Q: How does a small helical binder cover a surface where greasy side chains lie among charged ones, given that burying a charge without a partner costs energy? The target is a PhoU domain-containing protein from Gemmatimonadota, possibly a single domain of it, and the minibinder has 73 residues.

Target: MILHCNYEEMQALRSGARAVLGVEDAPSCGVVAPPRARARVQDLLSTLEGDLSLSTLAEQEACEEAIRTILACALAEMDAAVLALHPAAEKAVAAYFDYAHVRAVLGRLEEMGSHMRALIEVVTGGPADEQSALTFAFPD

Starting binder: MTEAELAQIRADARRYVELISSDDEADREAGWRFRLKISIDFMDRHDGLVFDYLRAFRLAFEEALRAHDEANR

Folding the sequences together gives this model.
């Protein structure tokens, strides 16, 4: 299944992923993501070229985890900007727009996950075990 | 922002501090997921109040952290 991202969404995802994965002096969030979440962000950044191709529920869930981690970073950047904030503060506004773009991607990704789960239930006739559900391959 | 919303923000901040202060790694992970979830939920309902929410949560978090440190050191 394909998740389409526009230019601004792609740029927000790349910027956020780099912020999560940055070295100790990177210009980014104070969020310390769990090691698994950081690994998911690295995998996402490594494949991020435009549209996201997700063939299994496991891939969709890994992508959700990566994007939620990026959102946490964007939130932390907005938090950092709050102390200097007045309505025109450039950093706070830029961080909010990055948050909004990534949030829009997450919304569509969550809808895809719900659709994947519904289709798996129809195809398997009910309570498939979790491992079989996670590895079911969706055609493009 | 309403008094009910502020009371909820304070309660959320106390829950968040409790989770991130735990010796259990699973609780700490649940804490940062919780922080993200409550922020998304608020921003989805109140997009005109994003920075007011962030300021209110920061104040509530700092208070909850001080109270936790006082009680548990």
């Amino acid at each position: 299944m394909i998740l389409h991202c526009n230019y601004e969404e792609m740029q927000a995802l790349r910027s956020g992923a780099r912020a999560v994965l940055g070295v100790e002096d990177a210009p980014s969030c104070g969020v310390v993501a769990p090691p698994r979440a950081r690994a998911r962000v690295q995998d996402l950044l490594s494949t991020l070229e435009g549209d996201l191709s997700l063939s299994t529920l496991a891939e969709q869930e890994a992508c959700e985890e990566a994007i939620r981690t990026i959102l946490a970073c964007a939130l932390a950047e907005m938090d950092a900007a709050v102390l200097a904030l007045h309505p025109a503060a450039e950093k706070a506004v830029a961080a909010y727009f990055d948050y909004a773009h990534v949030r829009a991607v997450l919304g569509r990704l969550e809808e895809m996950g719900s659709h994947m789960r519904a289709l798996i239930e129809v195809v398997t006739g009910g309570p498939a075990d979790e491992q079989s559900a996670l590895t079911f391959a969706f055609p493009d | 922002m309403t008094e009910a919303e502020l009371a909820q923000i304070r309660a959320d901040a106390r829950r968040y501090v409790e989770l991130i202060s735990s010796d259990d790694e699973a609780d700490r992970e649940a804490g940062w997921r919780f922080r993200l979830k409550i922020s998304i939920d608020f921003m989805d309902r109140h997009d005109g109040l994003v920075f007011d929410y962030l300021r209110a949560f920061r104040l509530a978090f700092e208070e909850a952290l001080r109270a936790h440190d006082e009680a548990n050191r």

A: The site is mostly helical. Binder helix 2 runs past target P34, L71, A72, L75 and Y99, forming salt bridges with E65, D79 and R103, while helix 3 covers target M78, V82, A92 and Y96. All structures and outcomes here are computed predictions, with no measurement behind them. Each trial makes one change to the parent sequence, meaning the best design so far.

Q: What does W32M, in binder helix 2, do?

A: It is expected to hurt. Binder W32 rests against target P34, T69 and A72, whereas the methionine variant cannot be placed with confidence. A thin, flexible chain probably cannot replace the broad ring, and tryptophan stays.

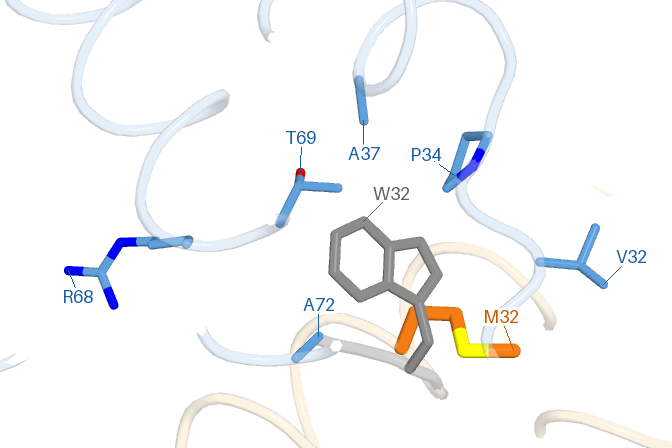
W32M laid onto the parent's pose, with the old side chain gray, the new one orange, and target residues including P34, T69 and A72 blue. The close-ups each come from a single predicted structure, whose polar contacts are dashed; the discussion ignores those that don't recur across predictions.

Q: And I40Y, further along that helix?

A: This variant scores below the parent sequence. Binder I40 lies against target R103, whose side chain has a hydrocarbon stem that suits a nonpolar neighbor. No reliable pose emerges with tyrosine, so it is only an inference that its larger ring fits poorly.

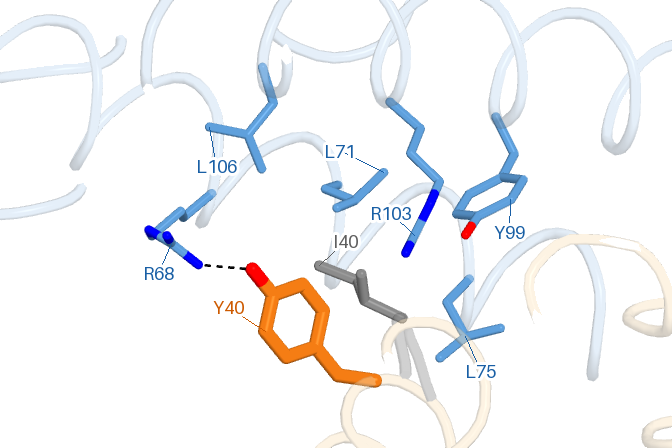
I40Y with target R68, L71, Y99 and R103.

Q: How does L54R, in binder helix 3, fare?

A: The modelled interface deteriorates sharply. Leucine sits on target M78 and V82, both nonpolar. The arginine variant's placement is uncertain, but bringing a long, charged side chain to that patch is plausibly costly.

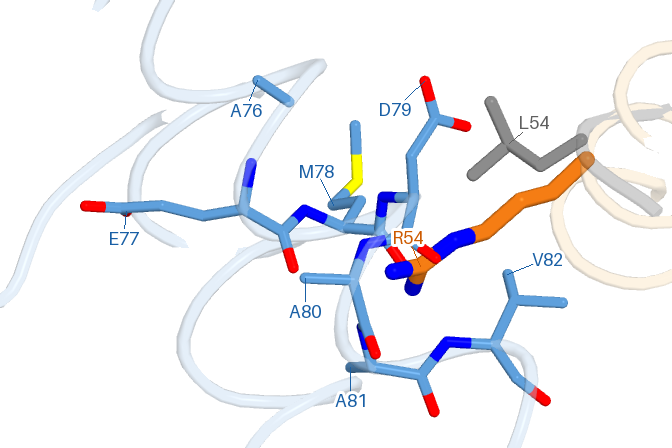
L54R laid onto the parent's pose, near target M78, D79 and V82.

Q: What about reversing a charge in helix 2 with K37D?

A: Predicted binding is improved. Lysine has no lasting contact with the target, while aspartate forms a salt bridge with target R68. The likely benefit is that an unengaged position now offers the opposite charge to a nearby arginine. K37D joins the parent sequence.

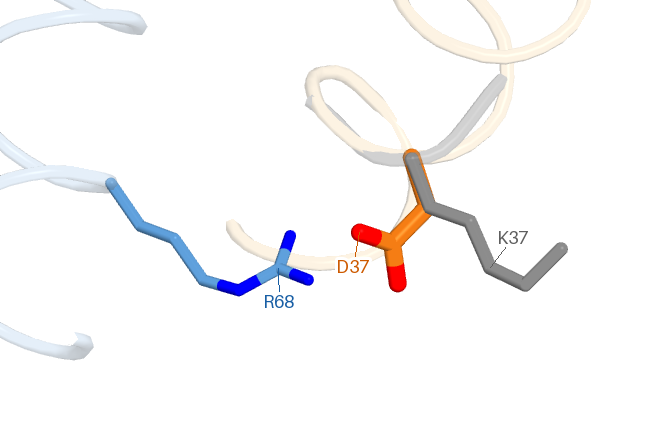
K37D beside target R68.

Q: What happens with R58L, in helix 3?

A: The modelled interface improves. Arginine forms a salt bridge with target D79 and touches L83; leucine gives up the bridge and lies against target D79, V82 and L83. Wider nonpolar coverage seems to outweigh the lost pairing, perhaps because binder R35 also pairs with that aspartate. R58L is carried forward.

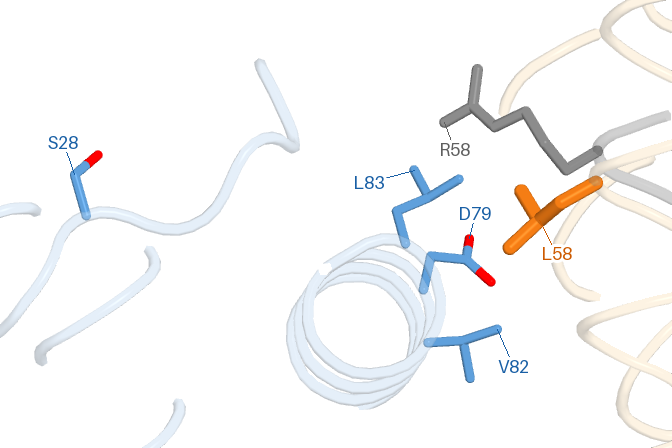
R58L with target D79, V82 and L83.

Q: How does L36F, in helix 2, compare?

A: It scores far below the parent sequence. Binder L36 nestles among target R68, L71 and A72, and with phenylalanine there is no dependable pose. The space may fit a branched aliphatic group too closely to admit a rigid ring.

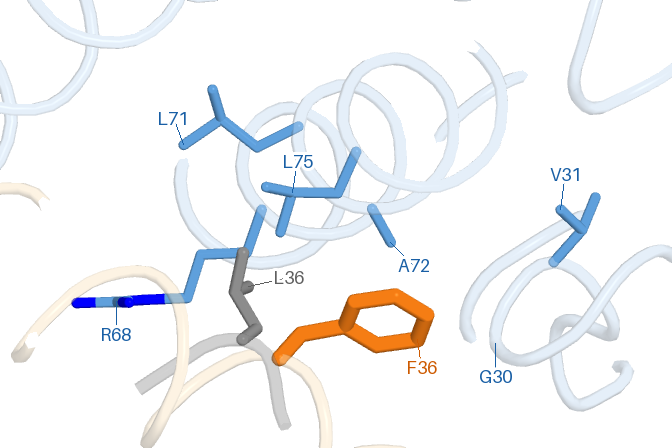
L36F among target R68, L71, A72 and L75.

Q: And the same substitution in helix 3, L58F?

A: Predicted binding is reduced. Where leucine reaches target D79, V82 and L83, phenylalanine keeps only L83. The larger side chain touches less of the patch, which suggests that shape matters as well as greasiness.

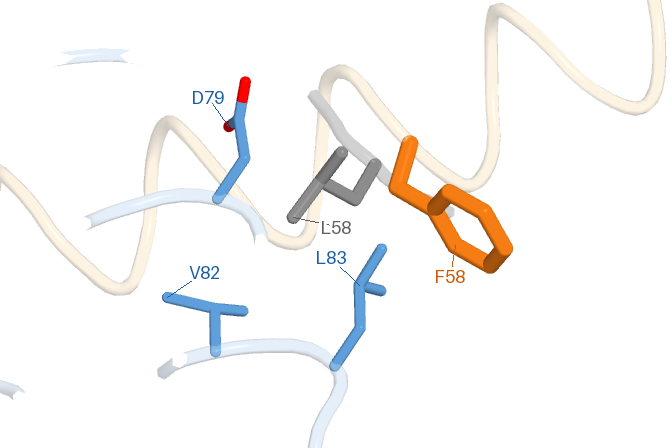
L58F beside target D79, V82 and L83.

Q: What about L54F, one turn earlier on that helix?

A: The modelled interface deteriorates substantially. Binder L54 fits against target M78 and V82, but the prediction cannot settle where the phenylalanine variant sits. Since both side chains are nonpolar, this patch probably depends on leucine's size and shape too.

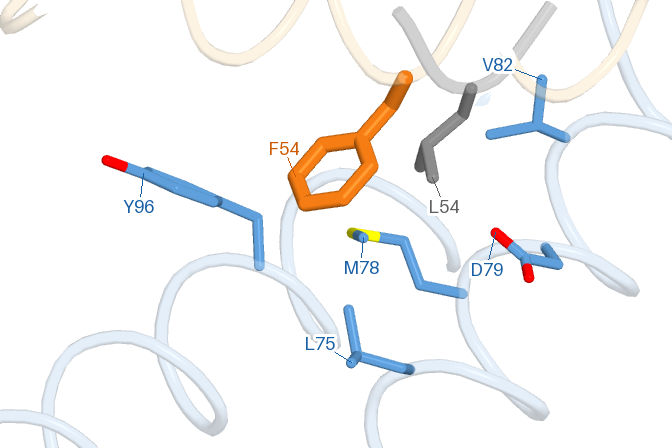
L54F with target L75, M78, D79, V82 and Y96.

Q: What does I40W do in helix 2?

A: It is predicted to be severely damaging. In this parent sequence, isoleucine touches target L71 as well as R103. The tryptophan variant cannot be positioned reliably; taken with tyrosine, it suggests that this spot has little room for large aromatics.

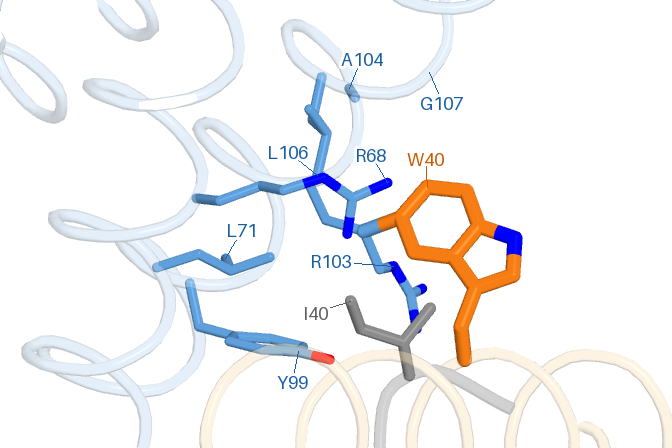
I40W with target L71, Y99, R103 and L106.

Q: What about R35H, in the same helix?

A: Predicted binding is greatly reduced. Binder R35 lies along target L75 and forms a salt bridge with D79, serving both kinds of surface at once. Histidine is shorter and mostly neutral, so it probably does neither job well, though its contacts are too uncertain to describe.

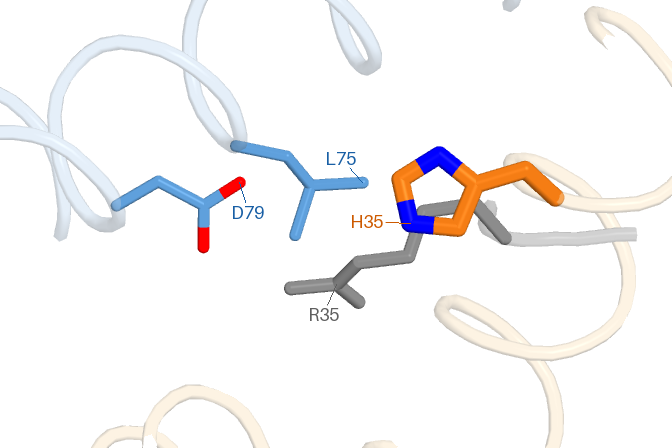
R35H near target L75 and D79.

Q: How does L58K turn out in helix 3?

A: The modelled interface deteriorates. Lysine retains the contact with target L83 but loses those with D79 and V82. Despite its positive charge, it does not recover the salt bridge that arginine makes here, and leucine remains.

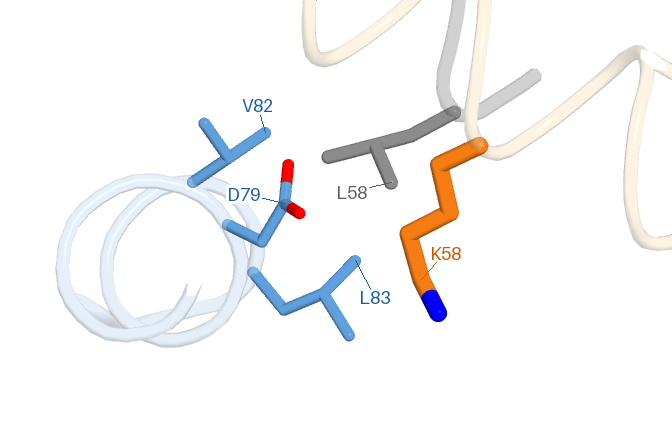
L58K with target D79, V82 and L83.

Q: And E29M, early in helix 2?

A: That change is expected to hurt. Glutamate leans on target P34, while methionine finds no steady partner. Binder R33 also ends up near target R68, positive beside positive. Both the lost contact and this repulsion may contribute.

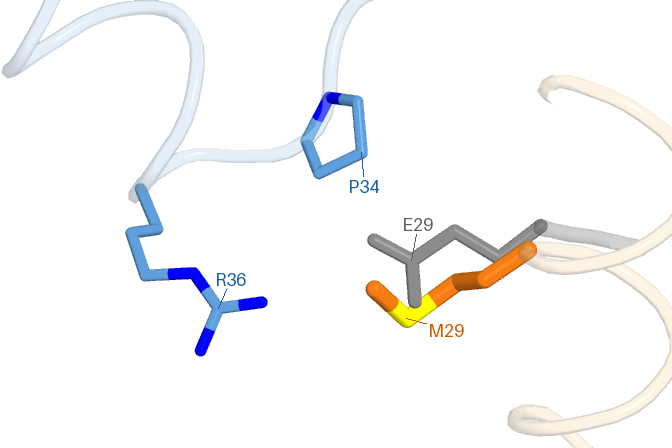
E29M near target P34 and R36.

Q: What does L54Q do in helix 3?

A: It scores far below the parent sequence. Glutamine keeps the contact with target V82 and makes a hydrogen bond to D79, but loses leucine's contact with target M78. The new bond apparently does not repay the lost nonpolar packing, even with a side chain of similar size.

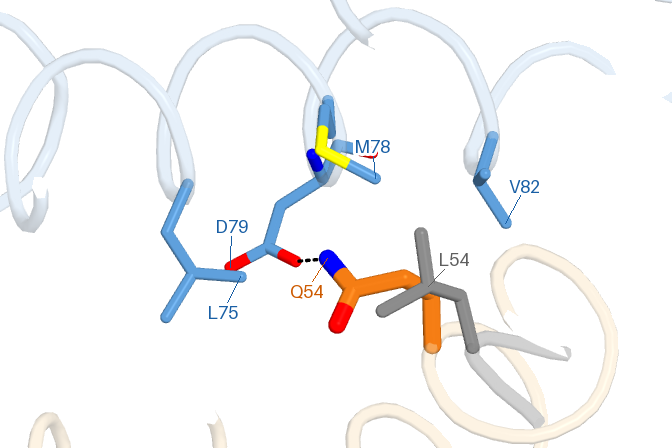
L54Q with target M78, D79 and V82.

Q: What about D47P, in the loop between helices 2 and 3?

A: The modelled interface improves greatly. Aspartate and proline alike only graze target Y96, so the contacts do not explain the gain. Proline restricts the backbone and might help hold the helices in a suitable arrangement, but that is conjecture. D47P enters the parent sequence alongside K37D and R58L.

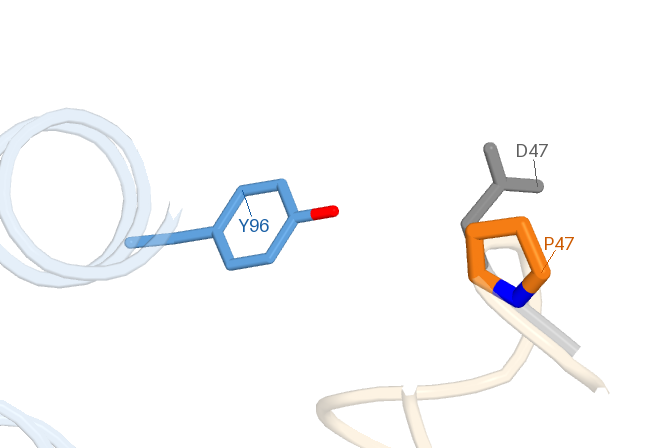
D47P beside target Y96.

Q: How does L54K, in helix 3, fare?

A: It is expected to hurt badly. Lysine touches target L75, M78 and D79 and forms a salt bridge with D79, but leaves V82. Elsewhere, binder M43 gains target L75, while binder R35, I40 and F51 lose target L75, L71 and Y96, respectively. The charge pair seems to come at the expense of packing across the interface.

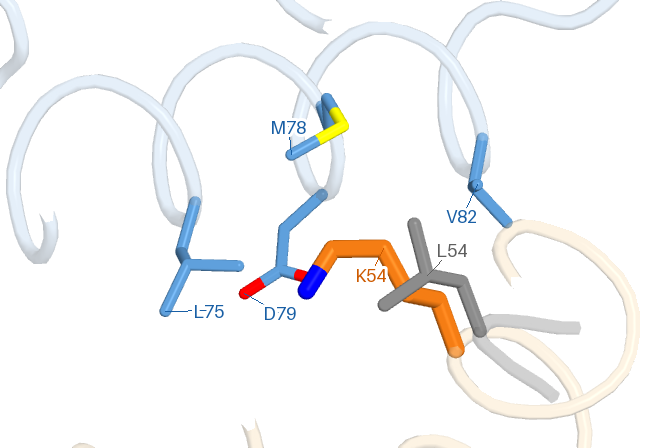
L54K among target L75, M78, D79 and V82.

Q: What follows from reversing a charge in helix 2 with R35E?

A: The modelled interface deteriorates markedly. Arginine's contact with target L75 and its salt bridge with D79 both disappear, and glutamate puts a negative charge near that aspartate. Together with the histidine trial, this points to a need for a long, positive side chain here.

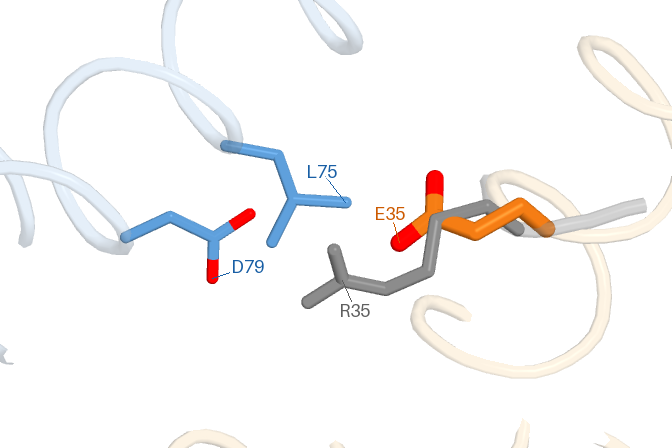
R35E near target L75 and D79.

Q: And M43I, late in helix 2?

A: It is predicted to be tolerated, scoring about level with the parent sequence. Either side chain rests on target Y99, and binder V50 picks up a contact with target M78 without evident benefit. The position seems to accept either nonpolar shape, and methionine is retained.

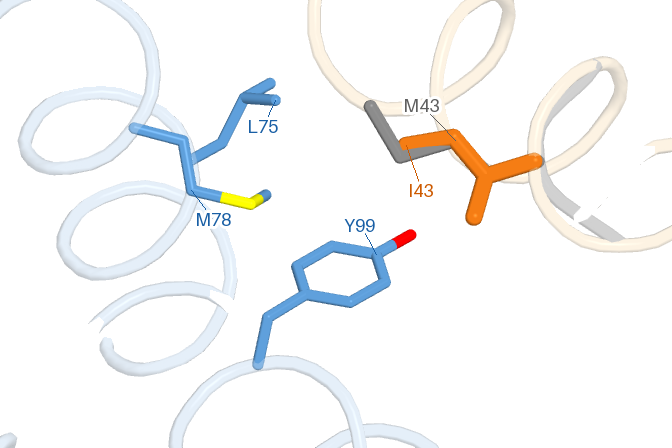
M43I with target L75, M78 and Y99.

Q: What does L36F do now that the parent sequence carries D47P?

A: Predicted binding is again greatly reduced. Leucine still sits against target R68, L71 and A72, and the phenylalanine variant again lacks a trustworthy placement. The loop change does not appear to make room for the ring.

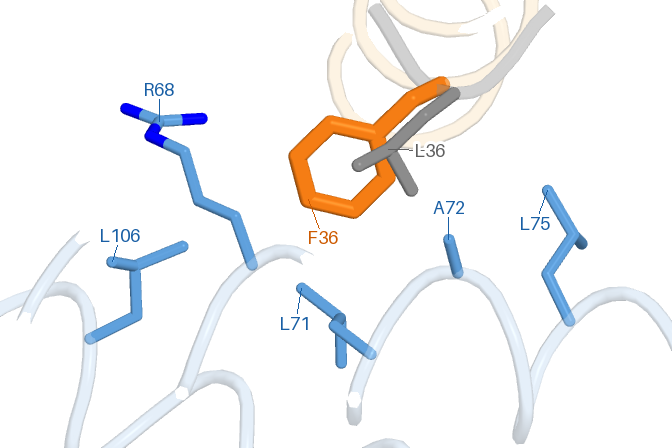
L36F with target R68, L71, A72 and L75.

Q: What about I40D, in helix 2?

A: It is predicted to be highly damaging. Isoleucine contacts target L71 and R103, and although aspartate could in principle pair with that arginine, no convincing pose results. Bulk cannot explain this loss, so the changes at this position together suggest a need for both moderate size and nonpolar character.

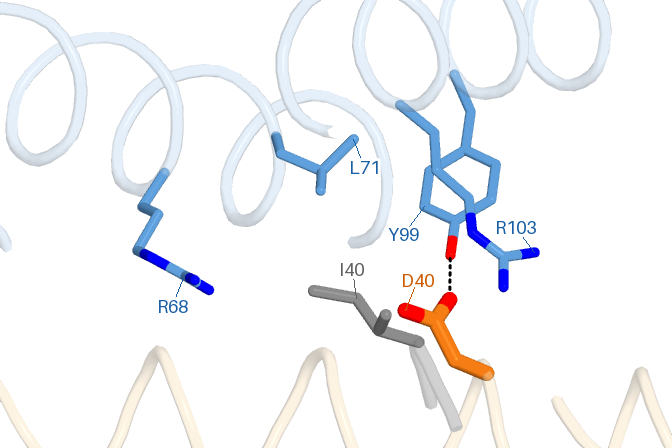
I40D near target R68, L71, Y99 and R103.

Q: Which design comes out best overall?

A: The one carrying K37D, D47P and R58L. It scores far above the starting binder, and its interface is predicted with confidence.

Final binder: MTEAELAQIRADARRYVELISSDDEADREAGWRFRLDISIDFMDRHPGLVFDYLRAFLLAFEEALRAHDEANR

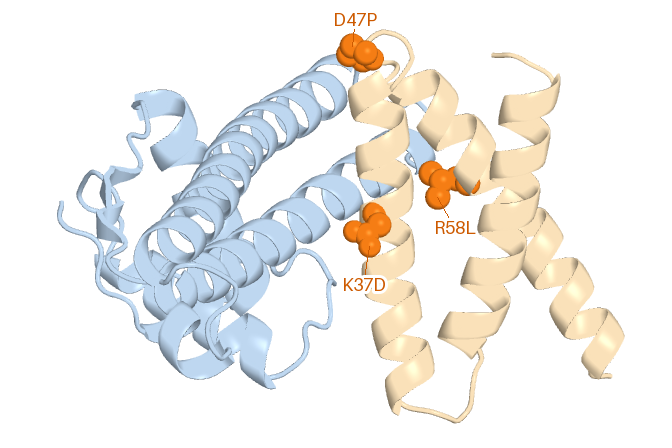
The whole final complex, with the target pale blue, the binder pale orange, and the side chains that differ from the start as orange spheres.

Q: What does this target want from a binder?

A: The predictions favor closely fitted nonpolar side chains bordered by matched charges. On binder helix 2, that means a broad ring at W32 against target V31, P34, T69 and A72, with compact aliphatic groups at L36 and I40 around target L71. Binder position 43 can meet target Y99 with methionine or isoleucine. On helix 3, leucine is favored at 54 for target M78 and V82, and at 58 for target V82 and L83. Binder V50 and F51 cover target Y96, although no trial tests them.

The favored charges are binder R35 facing target D79 and binder D37 facing target R68; binder D44 also pairs with target R103, but is untested. Proline is preferred to aspartate at loop position 47, for reasons the contacts leave open.

In the binder, the predictions argue against aromatic rings at 36, 40, 54 and 58, and against giving up the ring at 32, the positive charge at 35 or the glutamate at 29. They also disfavor polar or charged side chains at 40 and 54, even when a target charge lies within reach.